Our target is a STAS domain-containing protein from Planctomycetia: MSSDADLTNEFFQVKRHGDVAVIVPSPQVEDLPETLLQPAAELVLAPLKEDPPNQIIVDLSAVSYFGSAFITFLLRCHHLLNSRGSELVLAGVNPNIRELLRITNLEMYWALYDTAAEAISALGSAD

We start from this minibinder: SSEEERRKEELREIIELIIEYLEDLPENPEARYYKREFEEMIRTGDLEEETGRKMLTEMMDGVNKYEKEKLRKEKGEGN

This is the structural model for those sequences.
């Protein structure tokens, strides 16, 4: 069930690779008002809360800018993983998103990789 | 307005969203403590970037430490 299910809405795509979930925000999230971003994010997060993966990678490669509301989404992913002893991983972080992470000092808590494939490979070797 | 004012307004928005996030963690005492601290920053308008970053770091460290200790106790690892 959960291992093969891909959860998709207009703004987030979720792909499961065993115990790893890769969340891929689409470019359409860049212009979402907060009132629409939170419900869209909940559609992705609710199934993950019921059947938690061991790891979440957020693949930001399709997005050039996120508003501050996206921070709440990342923190929700972080909390889900932290309650299981794991840390959130980000891939494809560009300069605009990196600046948001710098302002909040969050870049010191989350592993950053250039690509989702690289992150998946690293997690397979690190256990 | 200046670059500094723009960063201040973005910080305010982020803090307001963090408050909402912390409201979803009522069983975490660190989350309750920092929610009040962030609310005070909003109320007073004391939104200096360095202060906000330090508070966010303290919040992350405290919330994470509590969750790790909770996990250790649930697994019966001693302390």
């Amino acid at each position: 069930m959960s291992s093969d299910a891909d959860l998709t809405n207009e703004f987030f795509q979720v792909k499961r690779h065993g115990d790893v979930a890769v969340i891929v925000p689409s470019p359409q999230v860049e212009d979402l008002p907060e009132t629409l971003l939170q419900p869209a994010a909940e559609l992705v997060l609710a199934p993950l809360k019921e059947d938690p993966p061991n790891q979440i990678i957020v693949d930001l490669s399709a997005v050039s800018y996120f508003g501050s509301a996206f921070i709440t989404f990342l923190l929700r992913c972080h909390h889900l993983l932290n309650s299981r002893g794991s840390e959130l991983v980000l891939a494809g972080v560009n300069p605009n998103i990196r600046e948001l992470l710098r302002i909040t000092n969050l870049e010191m808590y989350w592993a950053l990789y250039d690509t989702a494939a690289e992150a998946i490979s690293a997690l397979g070797s690190a256990d | 307005s200046s670059e500094e004012e723009r960063r201040k307004e973005e910080l305010r928005e982020i803090i307001e969203l963090i408050i909402e996030y912390l409201e979803d963690l009522p069983e975490n005492p660190e989350a309750r403590y920092y929610k009040r601290e962030f609310e005070e920053m909003i109320r007073t308008g004391d939104l200096e970037e360095e202060t906000g970053r330090k508070m966010l770091t303290e919040m992350m460290d405290g919330v994470n430490k509590y969750e790790k200790e909770k996990l250790r106790k649930e697994k019966g690892e001693g302390n």

The structures here are computed, so every effect on binding is a prediction rather than a measurement.

With p.Glu13Thr + p.Thr57Phe + p.Met60Tyr + p.Glu67Tyr in the binder, affinity will probably fall sharply. In the starting design, Thr57 hydrogen-bonds to the target's Asn105, and Met60 nestles among its Leu75, His78, Leu106 and Tyr109. Aromatic rings may crowd that surface, but the mutant has no reliable pose and we cannot separate the mutations. The start remains our working design.

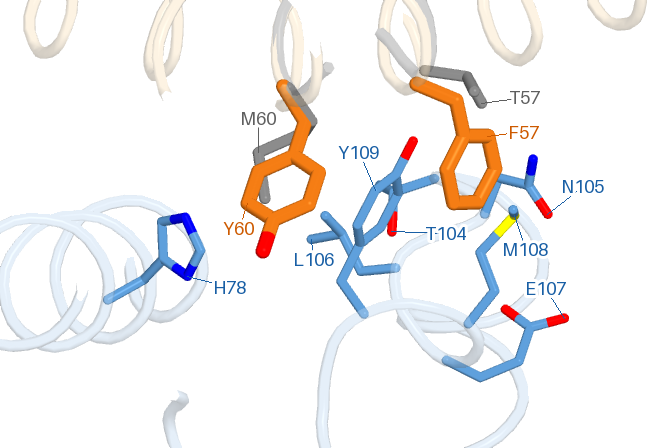
p.Met60Tyr + p.Thr57Phe overlaid on the earlier pose, with old side chains gray, new ones orange, and target residues, including His78, Asn105 and Tyr109, blue. In every panel, a dashed line is a polar contact in that particular model; some don't hold up in repeat predictions, and the text doesn't count them.

For p.Tyr21Phe, the affinity prediction is a decline from the working design. Tyr21, on helix 1, rests against the target's Leu75 and His79. Phenylalanine keeps the ring, yet the mutant cannot be placed with confidence. The hydroxyl seems to matter, though the contacts don't tell us why.

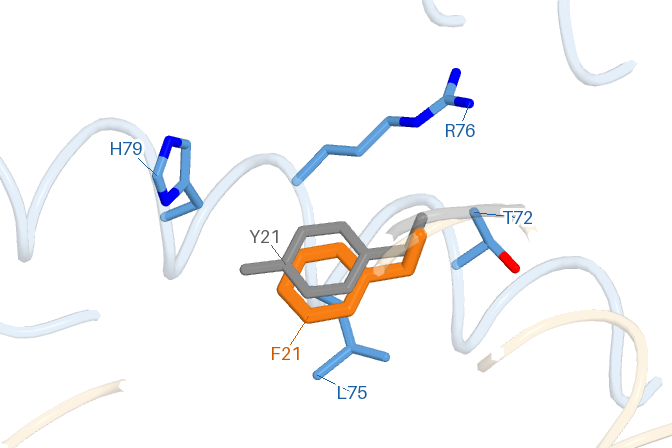
p.Tyr21Phe beside target Leu75, Arg76 and His79.

Against the target, the p.Glu67Gln mutant is predicted to perform worse than the working design. Both side chains lean from helix 3 onto the target's His79. Since the amide preserves size and contact, the missing negative charge may be responsible.

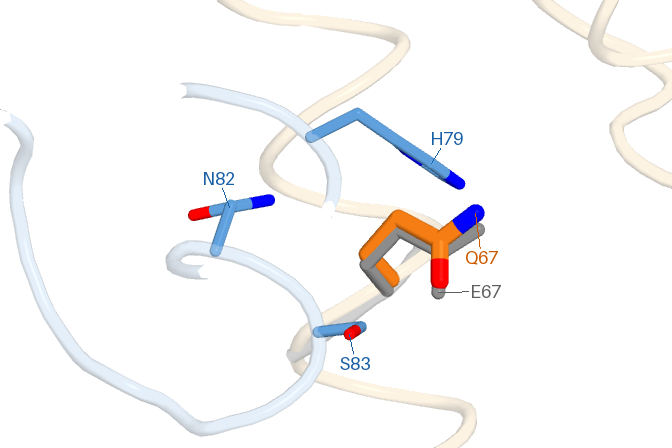
p.Glu67Gln with target His79, Asn82 and Ser83.

Compare p.Glu13Arg + p.Leu17Phe + p.Ile18Leu + p.Leu71Tyr with the working design, and predicted binding comes out worse. Binder Leu17 originally meets the target's small Ser68 and Ala69, while Glu13 grazes that same serine. Larger residues may not fit there, but without a dependable pose we cannot assign blame.

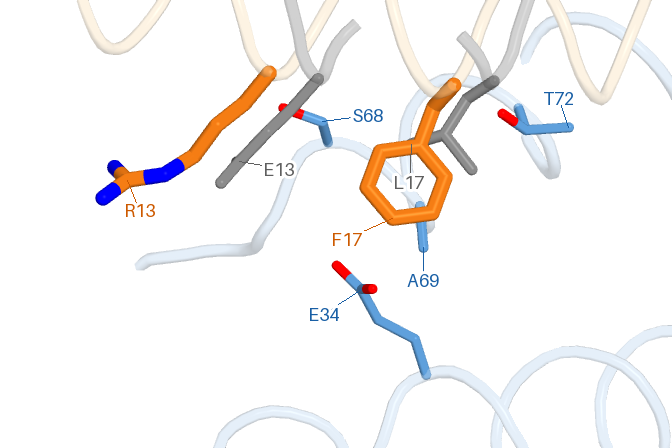
p.Leu17Phe + p.Glu13Arg near target Glu34, Ser68 and Ala69.

If we make p.Ile18Met, affinity is expected to drop steeply. Ile18, on helix 1, only brushes the target's Leu75, and the mutant has no convincing pose. So faint a contact doesn't explain the loss; perhaps the branched side chain supports the binder's own fold.

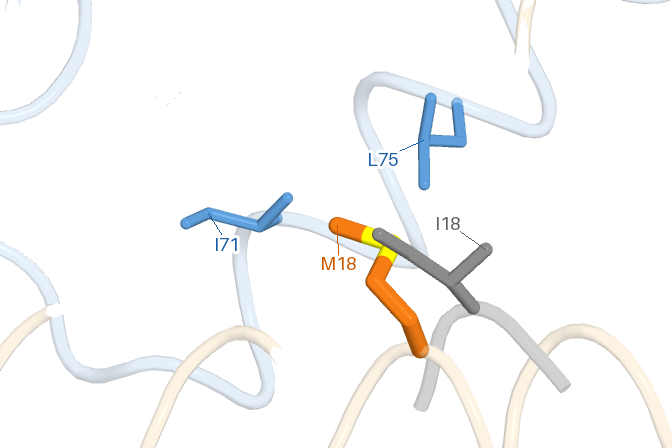
p.Ile18Met next to target Ile71 and Leu75.

The forecast for p.Ile14His + p.Leu17Thr + p.Leu56His + p.Thr57Val is a large decline in affinity. Binder Ile14 and Leu56 normally cover the target's Leu100, Thr104 and Leu106. The new pose is uncertain, but polar histidines probably suit this largely greasy patch poorly, and valine lacks the hydroxyl that Thr57 offers to target Asn105.

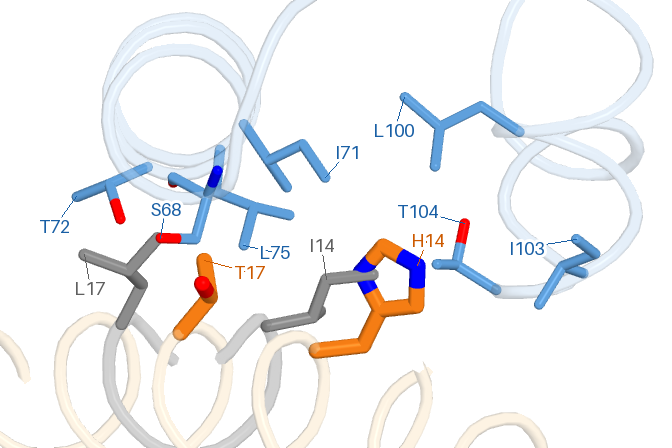
p.Leu17Thr + p.Ile14His facing target Ser68, Thr72, Leu100 and Thr104.

The p.Asn64Asp mutant is predicted to bind better than the working design. On helix 3, Asn64 hydrogen-bonds to the target's His78 and Asn82. Aspartate keeps the histidine bond, adds packing against that ring, and holds Asn82 through a backbone hydrogen bond. Binder Lys68 also reaches target Asn82, while binder Leu71 leaves target Arg84. A carboxylate may be the better partner for histidine. We carry Asp64 forward.

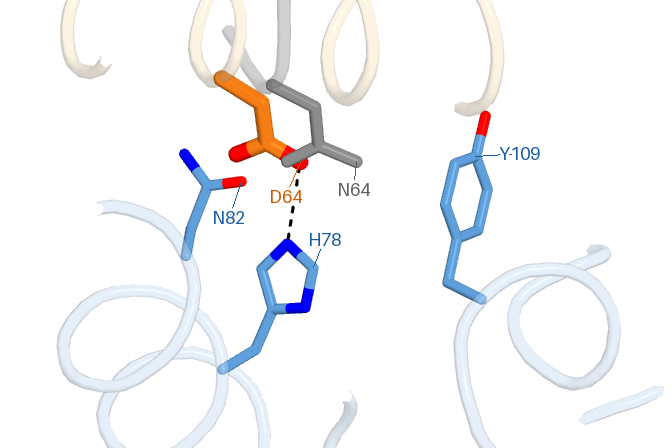
p.Asn64Asp among target His78, Asn82 and Tyr109.

Set p.Thr57Trp against this new working design, and modelled binding is far worse. Tryptophan lies against the target's Asn105 and Tyr109 but gives up the hydrogen bonds to both, and binder Asp61 loses its bond to Tyr109 too. Despite gains elsewhere, including a bond from binder Glu10 to target Tyr65, bulk appears a poor substitute for this polar network.

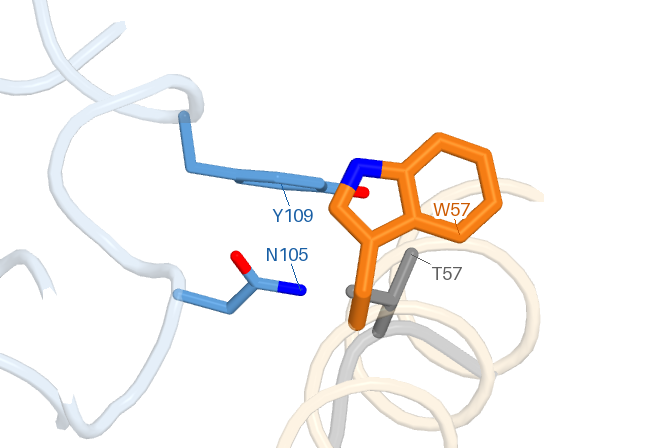
p.Thr57Trp beside target Asn105 and Tyr109.

With p.Arg7Asn + p.Ile18Val + p.Asp61Ile + p.Asp64Ser, affinity will probably decrease greatly. We remove the carboxylates through which binder Asp61 and Asp64 bond to the target's Tyr109 and His78. That is a plausible cause, although no trustworthy pose emerges and the helix 1 mutations may contribute.

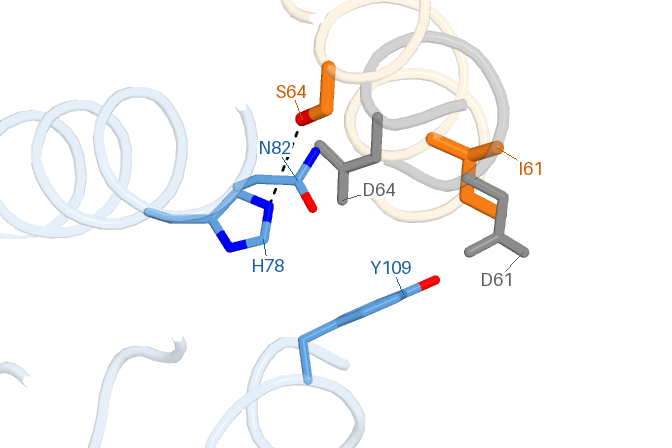
p.Asp64Ser + p.Asp61Ile with target His78, Asn82 and Tyr109.

For p.Glu10Asp, predicted affinity shows no real departure from the working design. Glu10 reaches from helix 1 to the target's Leu100 and Ile103, whereas the shorter aspartate makes no lasting contact. An acid lying on hydrophobic residues apparently contributes little. We keep glutamate.

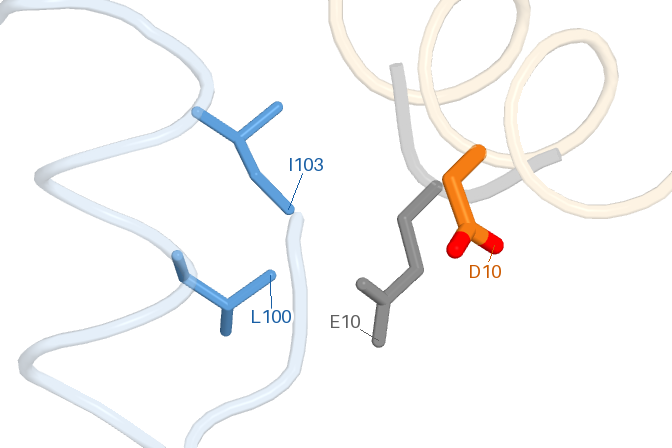
p.Glu10Asp near target Leu100 and Ile103.

Against the target, p.Ile14Val + p.Tyr21Gln + p.Asp24Ile + p.Glu67Met is expected to perform far worse. These mutations shorten the side chain on target Leu100, remove the ring on target Leu75 and His79, and eliminate the acid that pairs with target Arg76. Any of that could hurt, and the mutant's placement is unresolved.

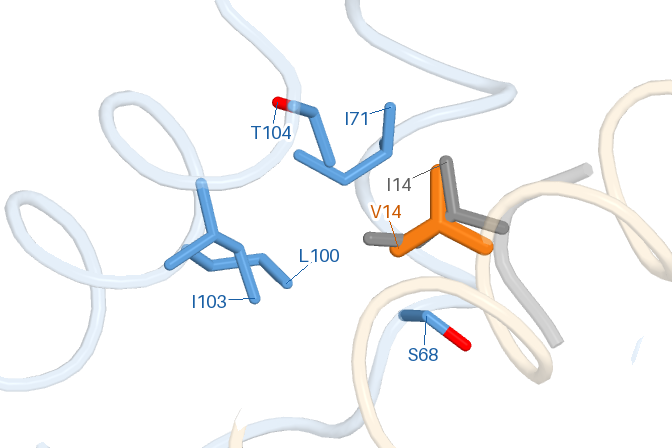
p.Ile14Val amid target Ile71, Leu100 and Thr104.

Next to the working design, p.Leu17Pro + p.Leu25Met + p.Thr57Tyr + p.Glu67Asp comes out worse in predicted binding. Binder Met25 keeps the loop's contact with target His79, and Asp67 hydrogen-bonds to it. But Tyr57 now rests on target Met108, and the bonds from positions 57 and 61 to target Asn105 and Tyr109 disappear. Proline may also strain helix 1, despite a backbone bond to target Thr72.

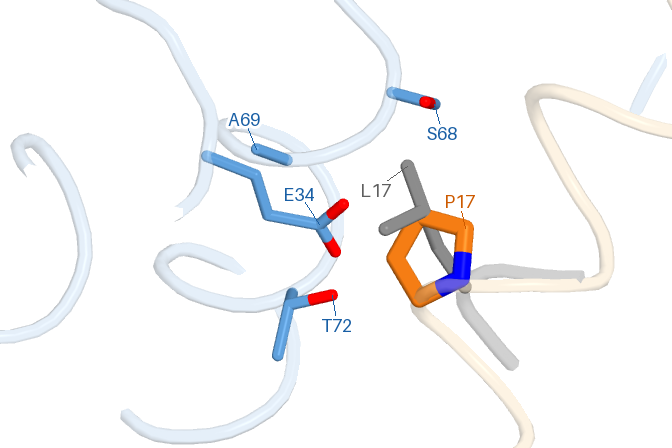
p.Leu17Pro alongside target Ser68, Ala69 and Thr72.

If we introduce p.Gly52Leu, affinity will probably rise substantially. Gly52, in helix 3, has no stable contact with the target. Leucine just grazes target Ile103, while binder Glu10 slips off target Leu100, so contacts alone hardly explain the gain. Leucine favors helices much more than glycine does and may steady this one. It joins the working design.

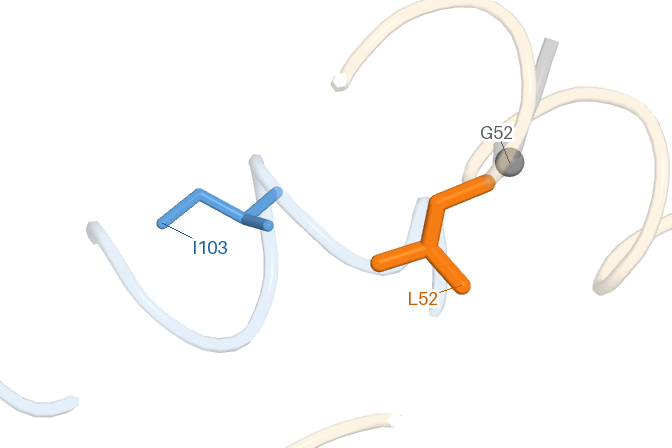
p.Gly52Leu and target Ile103.

The prediction for p.Glu67Arg is a decline in affinity. Arginine still touches target His79 and even hydrogen-bonds to it, but binder Asp64 loses its backbone bond to target Asn82, and binder Glu49 leaves target Ile103. Together with the glutamine mutant, this suggests a preference for glutamate's negative charge.

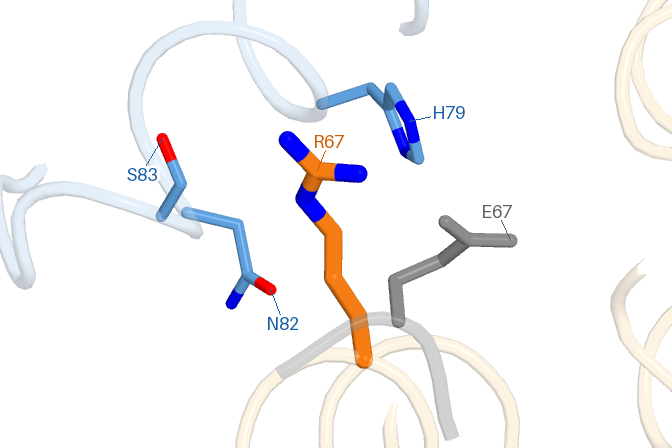
p.Glu67Arg near target His79, Asn82 and Ser83.

The p.Glu20Tyr mutant is predicted to perform on par with the working design. Either residue reaches from helix 1 to the target's Gln38 and Thr72. Tyrosine removes a close approach between negative charges, binder Glu20 and target Glu34, so that repulsion may cost little. Glu20 stays.

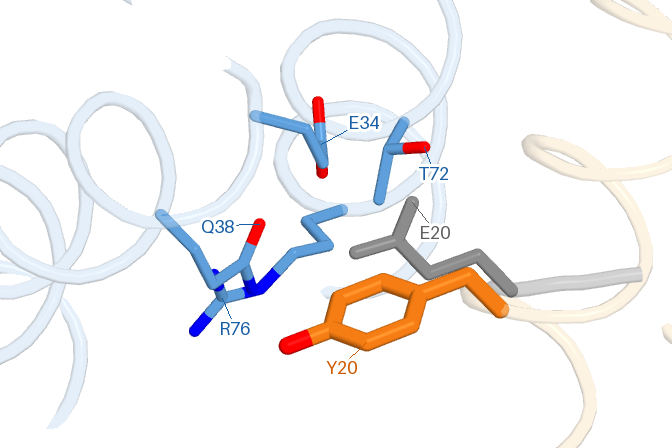
p.Glu20Tyr with target Glu34, Gln38, Thr72 and Arg76.

Weigh p.Ile14Thr + p.Glu20Val + p.Arg53Lys + p.Asp64Pro against the working design, and computed binding is far worse. Beforehand, binder Ile14 sits against the target's Ile71, Leu100 and Thr104, and binder Arg53 hydrogen-bonds to target Asn105 and the backbone of Arg102. Threonine offers less hydrophobic surface, lysine may not reproduce those bonds, and proline removes the acid facing target His78 and could kink helix 3. With the pose in doubt, we cannot say which matters most.

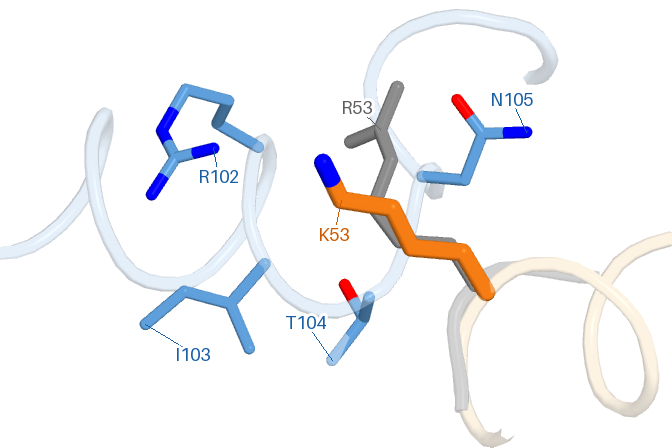
p.Arg53Lys overlaid on the earlier pose, near target Arg102, Ile103, Thr104 and Asn105.

With p.Thr57Leu, affinity is expected to decrease. Leucine retains the backbone bond to target Tyr109 and packs against that residue, but the hydrogen bond to target Asn105 is gone. As with tryptophan, losing the small hydroxyl-bearing side chain seems costly.

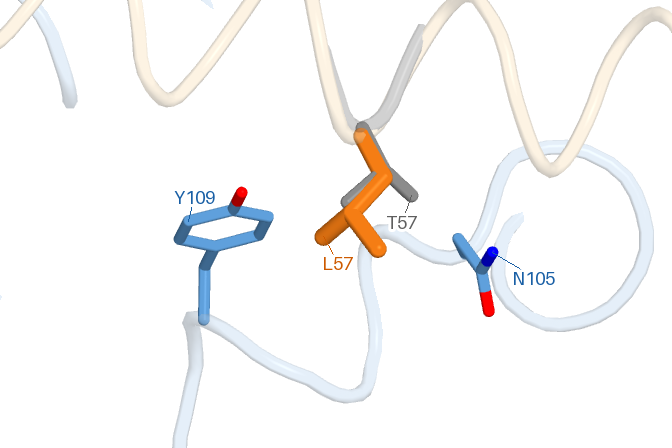
p.Thr57Leu facing target Asn105 and Tyr109.

For p.Glu10Tyr + p.Leu17Gly + p.Leu56Thr + p.Lys68Arg, the affinity prediction is an improvement over the working design. Where Glu10 had no steady partner, Tyr10 lies against the target's Tyr65 and Ile103. Gly17 sheds leucine's packing but keeps the backbone bond to target Thr72. Thr56 still meets target Thr104 and Leu106, and Arg68 only skims target Asn82.

Elsewhere, binder Leu11 reaches target Ile103, and binder Glu20 trades its proximity to target Glu34 for a salt bridge with target Arg76. Perhaps less bulk at 17 lets helix 1 settle differently, but no single mutation can take the credit. We carry all four forward.

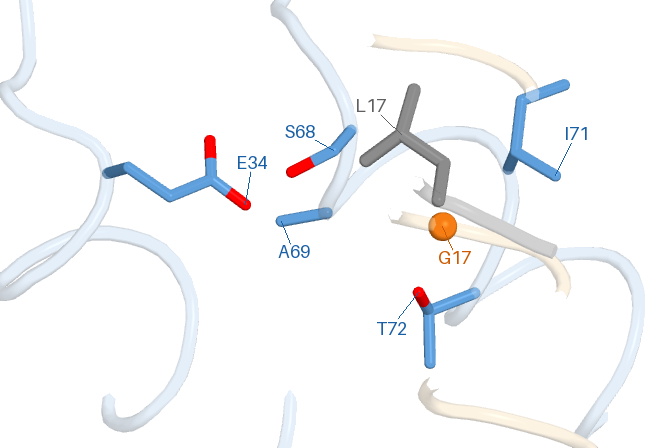
p.Leu17Gly next to target Ser68, Ala69, Ile71 and Thr72.

Against the target, p.Glu30Leu + p.Met55Leu + p.Thr56Val + p.Thr57Ser is expected to perform about as well as the working design. Binder positions 30 and 55 make no persistent target contact before or after. Valine, shaped much like threonine, still meets target Thr104 and Leu106, and serine preserves the bonds to target Asn105 and Tyr109, consistent with a small hydroxyl being useful at 57. We leave the working design as it is.

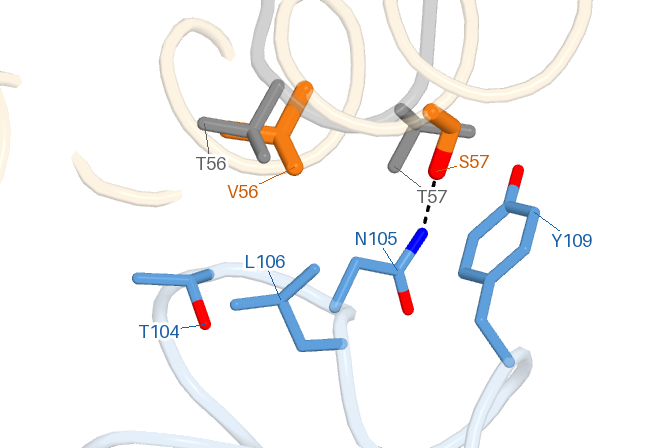
p.Thr57Ser + p.Thr56Val beside target Thr104, Asn105, Leu106 and Tyr109.

The best design overall, predicted to bind far better than the start, carries p.Glu10Tyr + p.Leu17Gly + p.Gly52Leu + p.Leu56Thr + p.Asn64Asp + p.Lys68Arg: SSEEERRKEYLREIIEGIIEYLEDLPENPEARYYKREFEEMIRTGDLEEETLRKMTTEMMDGVDKYEREKLRKEKGEGN

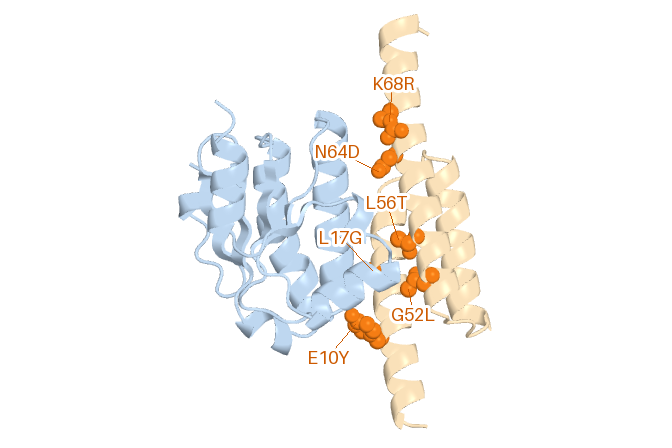
The final complex, with the target pale blue, the binder pale orange, and side chains that differ from the start as orange spheres.

So what does this target want? The predictions favor hydrophobic cover from binder Tyr10, Leu11, Ile14 and Leu52 around the target's Leu100 and Ile103, with leucine at 52 the largest isolated gain. Binder Tyr21 and Met60 cover the region around target Leu75, while position 56 appears to accept leucine, threonine or valine.

Around that core, they favor a small hydroxyl at binder position 57 for target Asn105, and a series of binder acids: Glu20 and Asp24 for target Arg76, Glu49 for Arg102, Asp61 for Tyr109, Asp64 for His78, and Glu67 beside His79. They argue against bulky residues at 57, methionine at 18, phenylalanine at 21, and glutamine or arginine at 67.